# Antibody Fv substitutions against a bacterial DUF6922 domain

The Fv covered a surface of a bacterial DUF6922 domain-containing protein made of an exposed, tryptophan-bearing loop near the N-terminus, the helices beside it, and an arginine-bearing loop from later in the chain. All structures were modeled, so every effect on binding described here was a prediction, not a measurement.

Target sequence: MPPHIASYLWDVPLDKLNLVKASKFVIERVLEYGNTEDVVWLEKTYGKELIIKTLSESLRISAKTGNYFALRYKLDNSVLTCLRAPYIQKQHRF

Starting Fv: VH: EVQLQQSGAEIVRSGASVKLSCAASGFTITDAALHWVKQRPEQGLEWIGWINSGIDFIAYAPKFQGKATMTADTSSNTAYLQLSRLTSEDTAVYFCNGKFMSGGGERLDYWGQGTTLTVSS VL: DVLMTQTPLSLPVSLGDQASISCRSSQSLLDKNRGNYLEWYLQKPGQSPKLLIYKVSNRYSGVPDRFSGSGSGTDFTLKISRVEAEDLGVYYCFQFIHDPSTFGGGTKLEIK

Modelled complex:
Amino acid sequence: MPPHIASYLWDVPLDKLNLVKASKFVIERVLEYGNTEDVVWLEKTYGKELIIKTLSESLRISAKTGNYFALRYKLDNSVLTCLRAPYIQKQHRF
Amino acid sequence: EVQLQQSGAEIVRSGASVKLSCAASGFTITDAALHWVKQRPEQGLEWIGWINSGIDFIAYAPKFQGKATMTADTSSNTAYLQLSRLTSEDTAVYFCNGKFMSGGGERLDYWGQGTTLTVSS
Amino acid sequence: DVLMTQTPLSLPVSLGDQASISCRSSQSLLDKNRGNYLEWYLQKPGQSPKLLIYKVSNRYSGVPDRFSGSGSGTDFTLKISRVEAEDLGVYYCFQFIHDPSTFGGGTKLEIK
Repeated sequence: MPPHIASYLWDVPLDKLNLVKASKFVIERVLEYGNTEDVVWLEKTYGKELIIKTLSESLRISAKTGNYFALRYKLDNSVLTCLRAPYIQKQHRF
Repeated sequence: EVQLQQSGAEIVRSGASVKLSCAASGFTITDAALHWVKQRPEQGLEWIGWINSGIDFIAYAPKFQGKATMTADTSSNTAYLQLSRLTSEDTAVYFCNGKFMSGGGERLDYWGQGTTLTVSS
Repeated sequence: DVLMTQTPLSLPVSLGDQASISCRSSQSLLDKNRGNYLEWYLQKPGQSPKLLIYKVSNRYSGVPDRFSGSGSGTDFTLKISRVEAEDLGVYYCFQFIHDPSTFGGGTKLEIK
């Protein structure tokens, strides 16, 4: 696993990570925060089919990320949940 | 709106057990790490453990193994902390803390309001 | 267990002062996968703790920029450039790099 992606996995146990059970978490974080080399690693680790499935179904990936990977994988935007479900976030947490 | 709503205050006899709840709204608990934290009166924070039910993972601080049991019920979107063989040292406020990624890719960190447990002799 | 030692235990200040809180861990918080990783929380009187800083120096959403975190390895610092009344309470550092996760003992920021 690329080291800088690990810093975005605050909710999984890295030292005992089961990549199969955690695939949704790992895929979402690499798509959202990863660089090009991380995406190559992700494709080798999980295969494009699982990545596309996760991308299509995720409610946690940003619209920006969804647009980018729809172009990369030549997907119609209508198949991505993140491009059809606008999310409103509360900005003030302090 | 994201919220962690904890169960109300409890007064329980020494030696008994209690089950505290932490109901999530605005996110799905299988998408989060749920932490439990103890705070004795006028003392600091003490980490009990965490559960990520989306990946079937649970870890306890050694002090709480055998004392605490964390569970999650996906159908009610609620996390639970059970404390057994209660003593006066278990008198404390217990917090749940959810850590997850929102829609839009933002890291979120929310705390329940705390549940006061008083153990009577 | 990793011991997280905070100094000072109590920090009396006047409003508008700069405040500096230290957290020292008994083992390095430099993780091969995450880099240096430490969180800071504030618990205001009568409230739940709230996240201020994650990954040493990143401000959580809504946290004013007068809060800054720094450090590496075993030595970490939280600074408040101009203390306001809303900043009063107990500050805790937290690590989850080593099992079990541990909090520091707390630093109470209070009016002089």

Numbering is sequential along each chain. Binder residues are marked VH or VL, and unmarked residues belong to the target. Each design was compared with the parent, the best design up to that point.

At the start, CDR-H2 lay over Val12, Pro13 and Phe25, while CDR-H3 reached Trp10, Tyr33 and Arg60. VH Asp31 formed salt bridges with Lys24 and Arg60, and VL Arg34 hydrogen-bonded to the backbone of Leu9 and Val12.

## VH Ile55Phe

VH Ile55Phe made a poorer predicted binder. The CDR-H2 isoleucine had nestled among Val12, Pro13, Lys21, Ala22 and Phe25, a largely nonpolar patch between loop and helix. With phenylalanine, the complex could not be modeled reliably. A rigid ring may have been too bulky for a site that suited a compact, branched side chain.

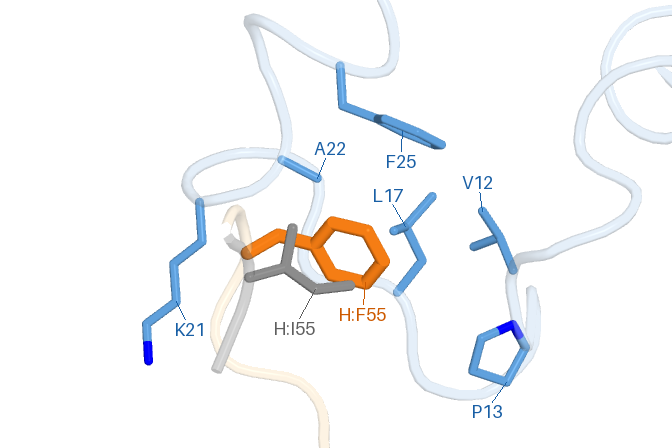
VH Ile55Phe near Val12, Pro13 and Phe25, with the old side chain in gray, the new one in orange and target residues in blue. Each close-up shows one of several predicted models, with close polar atoms joined by dashes; some don't hold up in repeat predictions, and the text doesn't count them.

## VH Leu108Met and VL Tyr60Asp

Together, VH Leu108Met and VL Tyr60Asp were predicted to be helpful. The CDR-H3 leucine had grazed Gln89, and the methionine grazed Trp10 instead. VL position 60, in CDR-L2, made no lasting contact with either side chain. These contacts did not explain the gain, but both substitutions entered the parent.

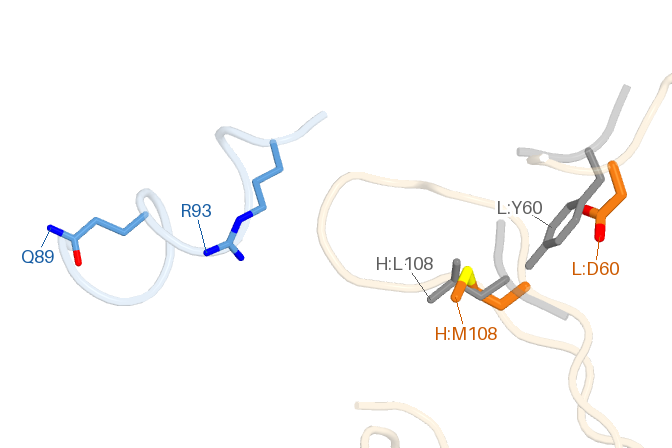
VH Leu108Met and VL Tyr60Asp, shown with Gln89 and Arg93.

## VH Phe57Tyr

VH Phe57Tyr was predicted to be harmless, with no clear gain, and was not kept. Both rings rested against Pro13 and Lys16, and nearby VH Asn52 picked up contact with Phe25. Aromatic faces stack well on proline, and the added hydroxyl apparently mattered little.

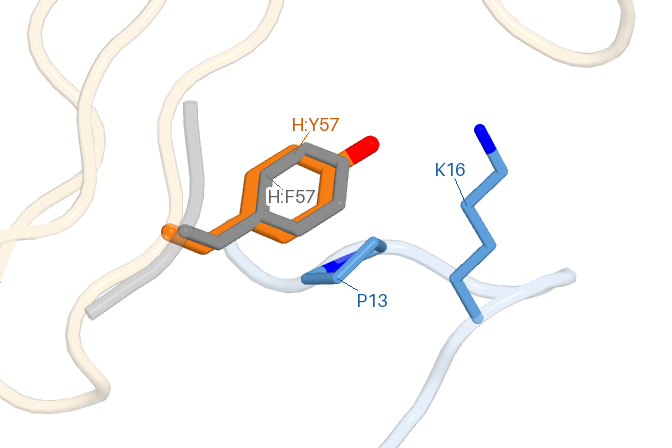
VH Phe57Tyr beside Pro13 and Lys16.

## VL Gly35Lys

The design with VL Gly35Lys was a better predicted binder and became the parent. The CDR-L1 glycine had made no consistent contact, and the lysine only brushed Ser7. Around it, however, VL Tyr37 gained contact with Ser7 and hydrogen bonds to the backbone of Ala6 and Leu9, while VL Arg34 lost its bonds to Leu9 and Val12. Replacing a flexible glycine probably helped by shifting how the loop sat.

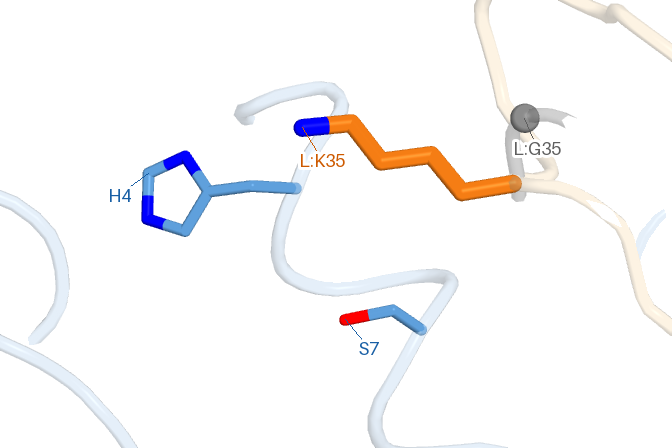
VL Gly35Lys with His4 and Ser7.

## VH Gly104Ser and VH Arg107Met

Combining VH Gly104Ser with VH Arg107Met gave a far poorer predicted binder. In the parent's CDR-H3, the glycine had shared a backbone hydrogen bond with Arg60, and the arginine had lain against Trp10. The variant had no dependable bound structure. Serine may have restricted the turn, or methionine may have missed the attraction between a cation and an indole ring; the design could not separate these explanations.

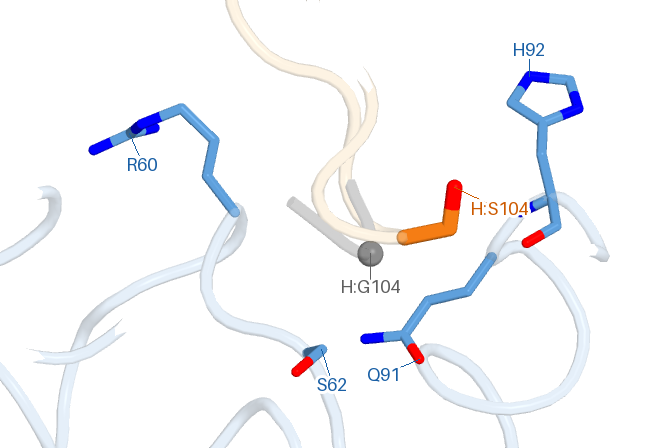
VH Gly104Ser laid onto the parent's pose, near Arg60, Ser62 and His92.

## VH Glu106Val and VH Arg107Ser

VH Glu106Val with VH Arg107Ser was predicted to be very harmful. The glutamate had only skimmed Tyr33, whereas the arginine had covered part of Trp10. No trustworthy placement emerged for the variant. Losing this arginine was common to both CDR-H3 pairs, suggesting that it mattered, although it was never replaced alone.

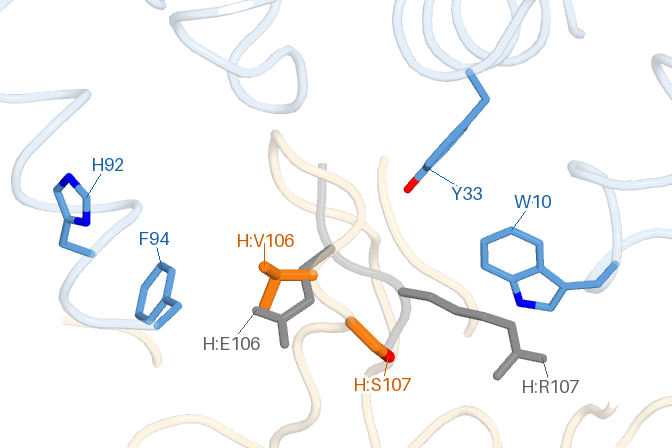
VH Glu106Val and VH Arg107Ser with Trp10, Tyr33 and His92.

## VH Phe100Leu

On its own, VH Phe100Leu produced a much poorer predicted binder. The phenylalanine had hydrogen-bonded to Trp10 through its backbone, and the leucine variant could not be placed with confidence. Leucine has the same backbone groups, so that contact did not explain the loss. The ring may have supported the shape of CDR-H3.

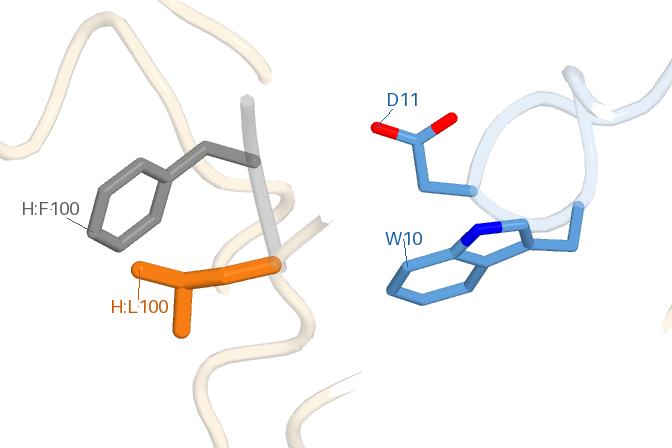
VH Phe100Leu near Trp10 and Asp11.

## VH Gly104Tyr and VL Lys55Asp

The pair VH Gly104Tyr and VL Lys55Asp was predicted to be harmful. The tyrosine reached His92, but the backbone bonds from VH positions 104 and 105 to Arg60 disappeared, as did that from VH Phe100 to Trp10. In CDR-L2, the lysine had touched Ser7 and bonded to its backbone; the shorter aspartate, unable to donate to a carbonyl, scarcely reached it. VL Tyr37 also left Ser7. The new ring contact apparently did not repay these losses, to which either substitution could have contributed.

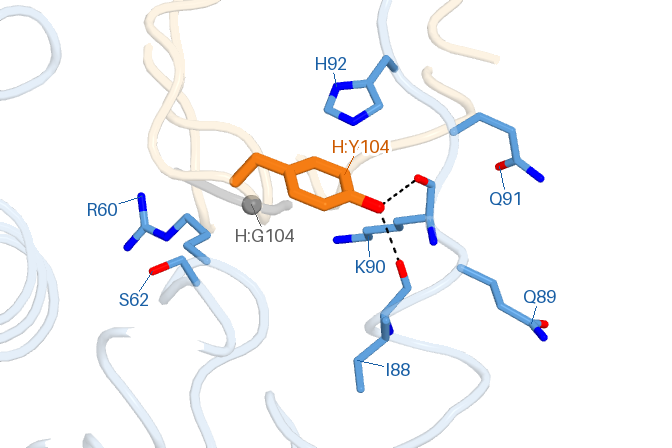
VH Gly104Tyr with Arg60, Ser62 and His92.

## VH Ile55Leu and VH Ser102Asp

With VH Ile55Leu and VH Ser102Asp, the Fv was a far poorer predicted binder. The isoleucine had occupied the patch between Val12 and Phe25, and the CDR-H3 serine had lightly touched Arg60. The variant's binding mode was uncertain, so there was no evidence of an aspartate salt bridge. Alongside the phenylalanine result, this suggested that VH position 55 was sensitive to shape, though the added charge might also have been responsible.

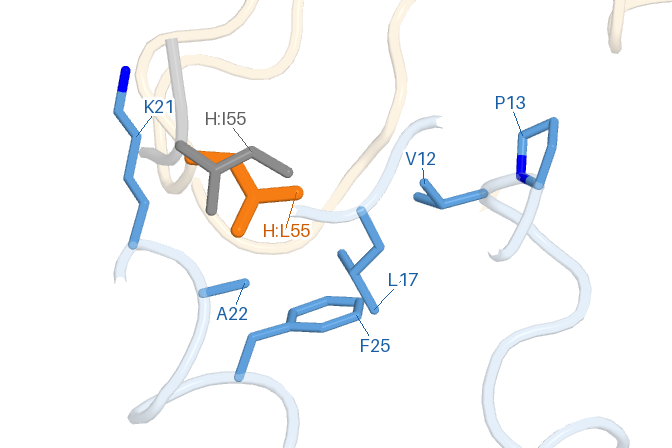
VH Ile55Leu among Val12, Pro13, Ala22 and Phe25.

## VH Ser102His and VL Ile97Asn

VH Ser102His plus VL Ile97Asn yielded a better predicted binder, and both were carried forward. Histidine touched Arg60 as lightly as serine had, while the CDR-L3 asparagine gave up the isoleucine's faint contact with Asp15. Elsewhere, VH Met101 gained Glu28 and Glu32 as neighbors, and VH Phe100 lost its backbone bond to Trp10. Closer seating of the methionine against the helix may have accounted for the gain, but neither substitution could be credited alone.

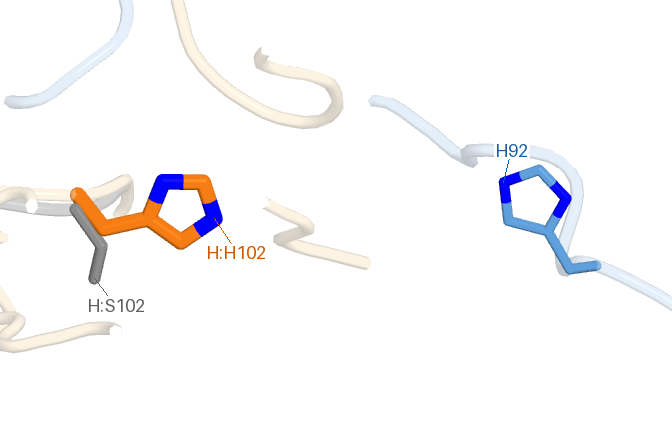
VH Ser102His shown with His92.

## VH Ala33Glu and VL Tyr37Trp

Introducing VH Ala33Glu and VL Tyr37Trp was predicted to be highly harmful. The CDR-H1 alanine had sat against Asp11, and the tyrosine had contacted Trp10 while bonding to the Ala6 backbone. Modeling gave no reliable complex. Glutamate would have brought bulk and like charge next to Asp11, and tryptophan could have crowded Trp10; either might have sufficed.

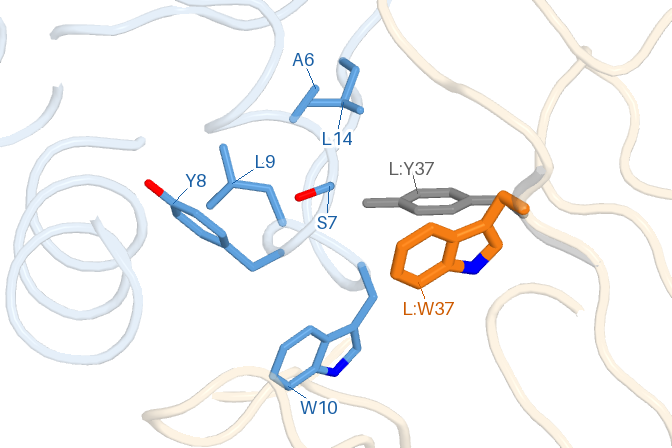
VL Tyr37Trp laid onto the parent's pose, near Ala6, Ser7 and Trp10.

## VL Asn33Tyr

VL Asn33Tyr left the Fv a much poorer predicted binder. The CDR-L1 asparagine had lain at the fringe of Pro3, Ala6, Leu14 and Asp15. Tyrosine made no persistent contact, and VL Lys55 lost its hydrogen bond to the Ser7 backbone. The large ring may have disturbed the seating of VL, although the contact changes were modest for so large a drop.

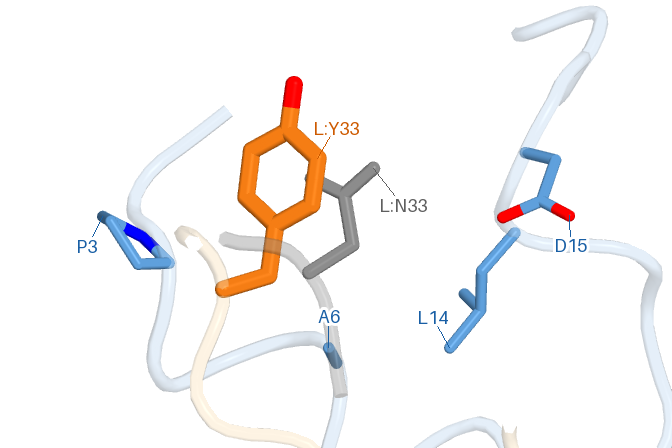
VL Asn33Tyr with Pro3, Ala6, Leu14 and Asp15.

## VH Phe57Pro

The substitution VH Phe57Pro was predicted to be severely harmful. The phenylalanine had leaned on Pro13, and the variant found no convincing position on the target. Proline removed the aromatic face and constrained the CDR-H2 backbone. Tyrosine had done neither, which could explain why it was tolerated.

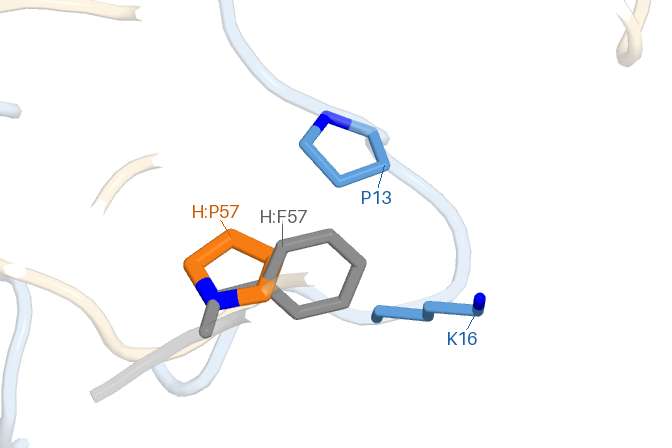
VH Phe57Pro beside Pro13 and Lys16.

## VH Gly54Met and VL Phe96Tyr

A far poorer predicted binder resulted from VH Gly54Met with VL Phe96Tyr. The CDR-H2 glycine had just reached Lys21, and the CDR-L3 phenylalanine had pressed against Trp10. The variant's structure was too uncertain to show new contacts. Methionine may have strained the turn beside VH Ile55, or the tyrosine hydroxyl may have been buried without a partner.

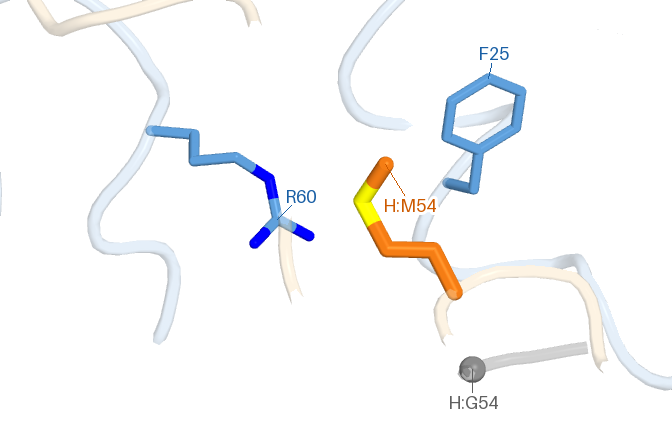
VH Gly54Met near Phe25 and Arg60.

## VL Tyr37Phe and VL Phe96Leu

VL Tyr37Phe and VL Phe96Leu were jointly predicted to be harmless, but offered no clear gain and were not kept. VL Phe37 lacked the bond to Ala6, yet retained Trp10 and added Ser7, while VL Leu96 met Trp10 only lightly. VL Arg34 regained its bond to the Leu9 backbone, VL Asn33 settled against Leu14, and VH His102 reached Phe94. These adjustments may have offset the losses.

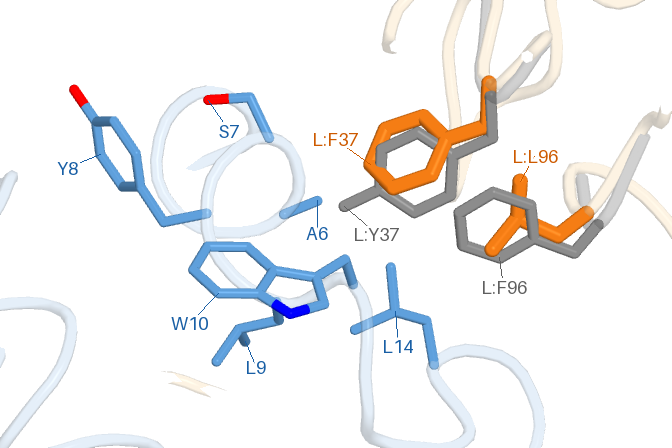
VL Tyr37Phe and VL Phe96Leu with Ala6, Ser7 and Trp10.

## Final design

The best design carried VH Ser102His and Leu108Met, with VL Gly35Lys, Tyr60Asp and Ile97Asn. It was a far better predicted binder than the starting Fv, and its interface was modeled with moderate confidence. None of these side chains was a main contact, suggesting that they acted indirectly.

Final Fv: VH: EVQLQQSGAEIVRSGASVKLSCAASGFTITDAALHWVKQRPEQGLEWIGWINSGIDFIAYAPKFQGKATMTADTSSNTAYLQLSRLTSEDTAVYFCNGKFMHGGGERMDYWGQGTTLTVSS VL: DVLMTQTPLSLPVSLGDQASISCRSSQSLLDKNRKNYLEWYLQKPGQSPKLLIYKVSNRDSGVPDRFSGSGSGTDFTLKISRVEAEDLGVYYCFQFNHDPSTFGGGTKLEIK

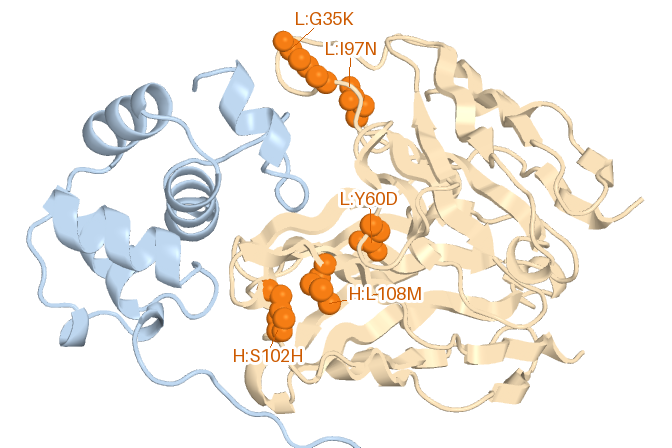
The final complex, with the target in pale blue, the Fv in pale orange and side chains that differ from the start as orange spheres.

## What the target wanted

The predictions favored enclosing Trp10 with VH Met101, VH Arg107, a phenyl-type ring at VL 37 and a nonpolar side chain at VL 96. On the patch from Val12 to Phe25, they favored isoleucine at VH 55 and phenylalanine or tyrosine at VH 57, alongside VH Trp50. Phenylalanine at VH 100 was preferred to leucine.

The favored polar contacts were VH Asp31 pairing with Lys24 and Arg60, VH Gly104 and Gly105 bonding to the Arg60 backbone, and VH Asn52, VL Arg34 and VL Lys55 bonding to the backbone of Asp11, Val12 and Ser7, respectively. The last three were modeled contacts that no single substitution tested, and the same was true of the VH residues facing Arg60.

The predictions argued against large rings at VH 55 and VL 33, and against proline at VH 57. With less certainty, because the evidence came from pairs, they disfavored an acid facing Asp11, bulkier rings around Trp10, and replacing VH Gly54, Gly104 or Arg107. The predicted gains came from the margins, with the central side chains left in place.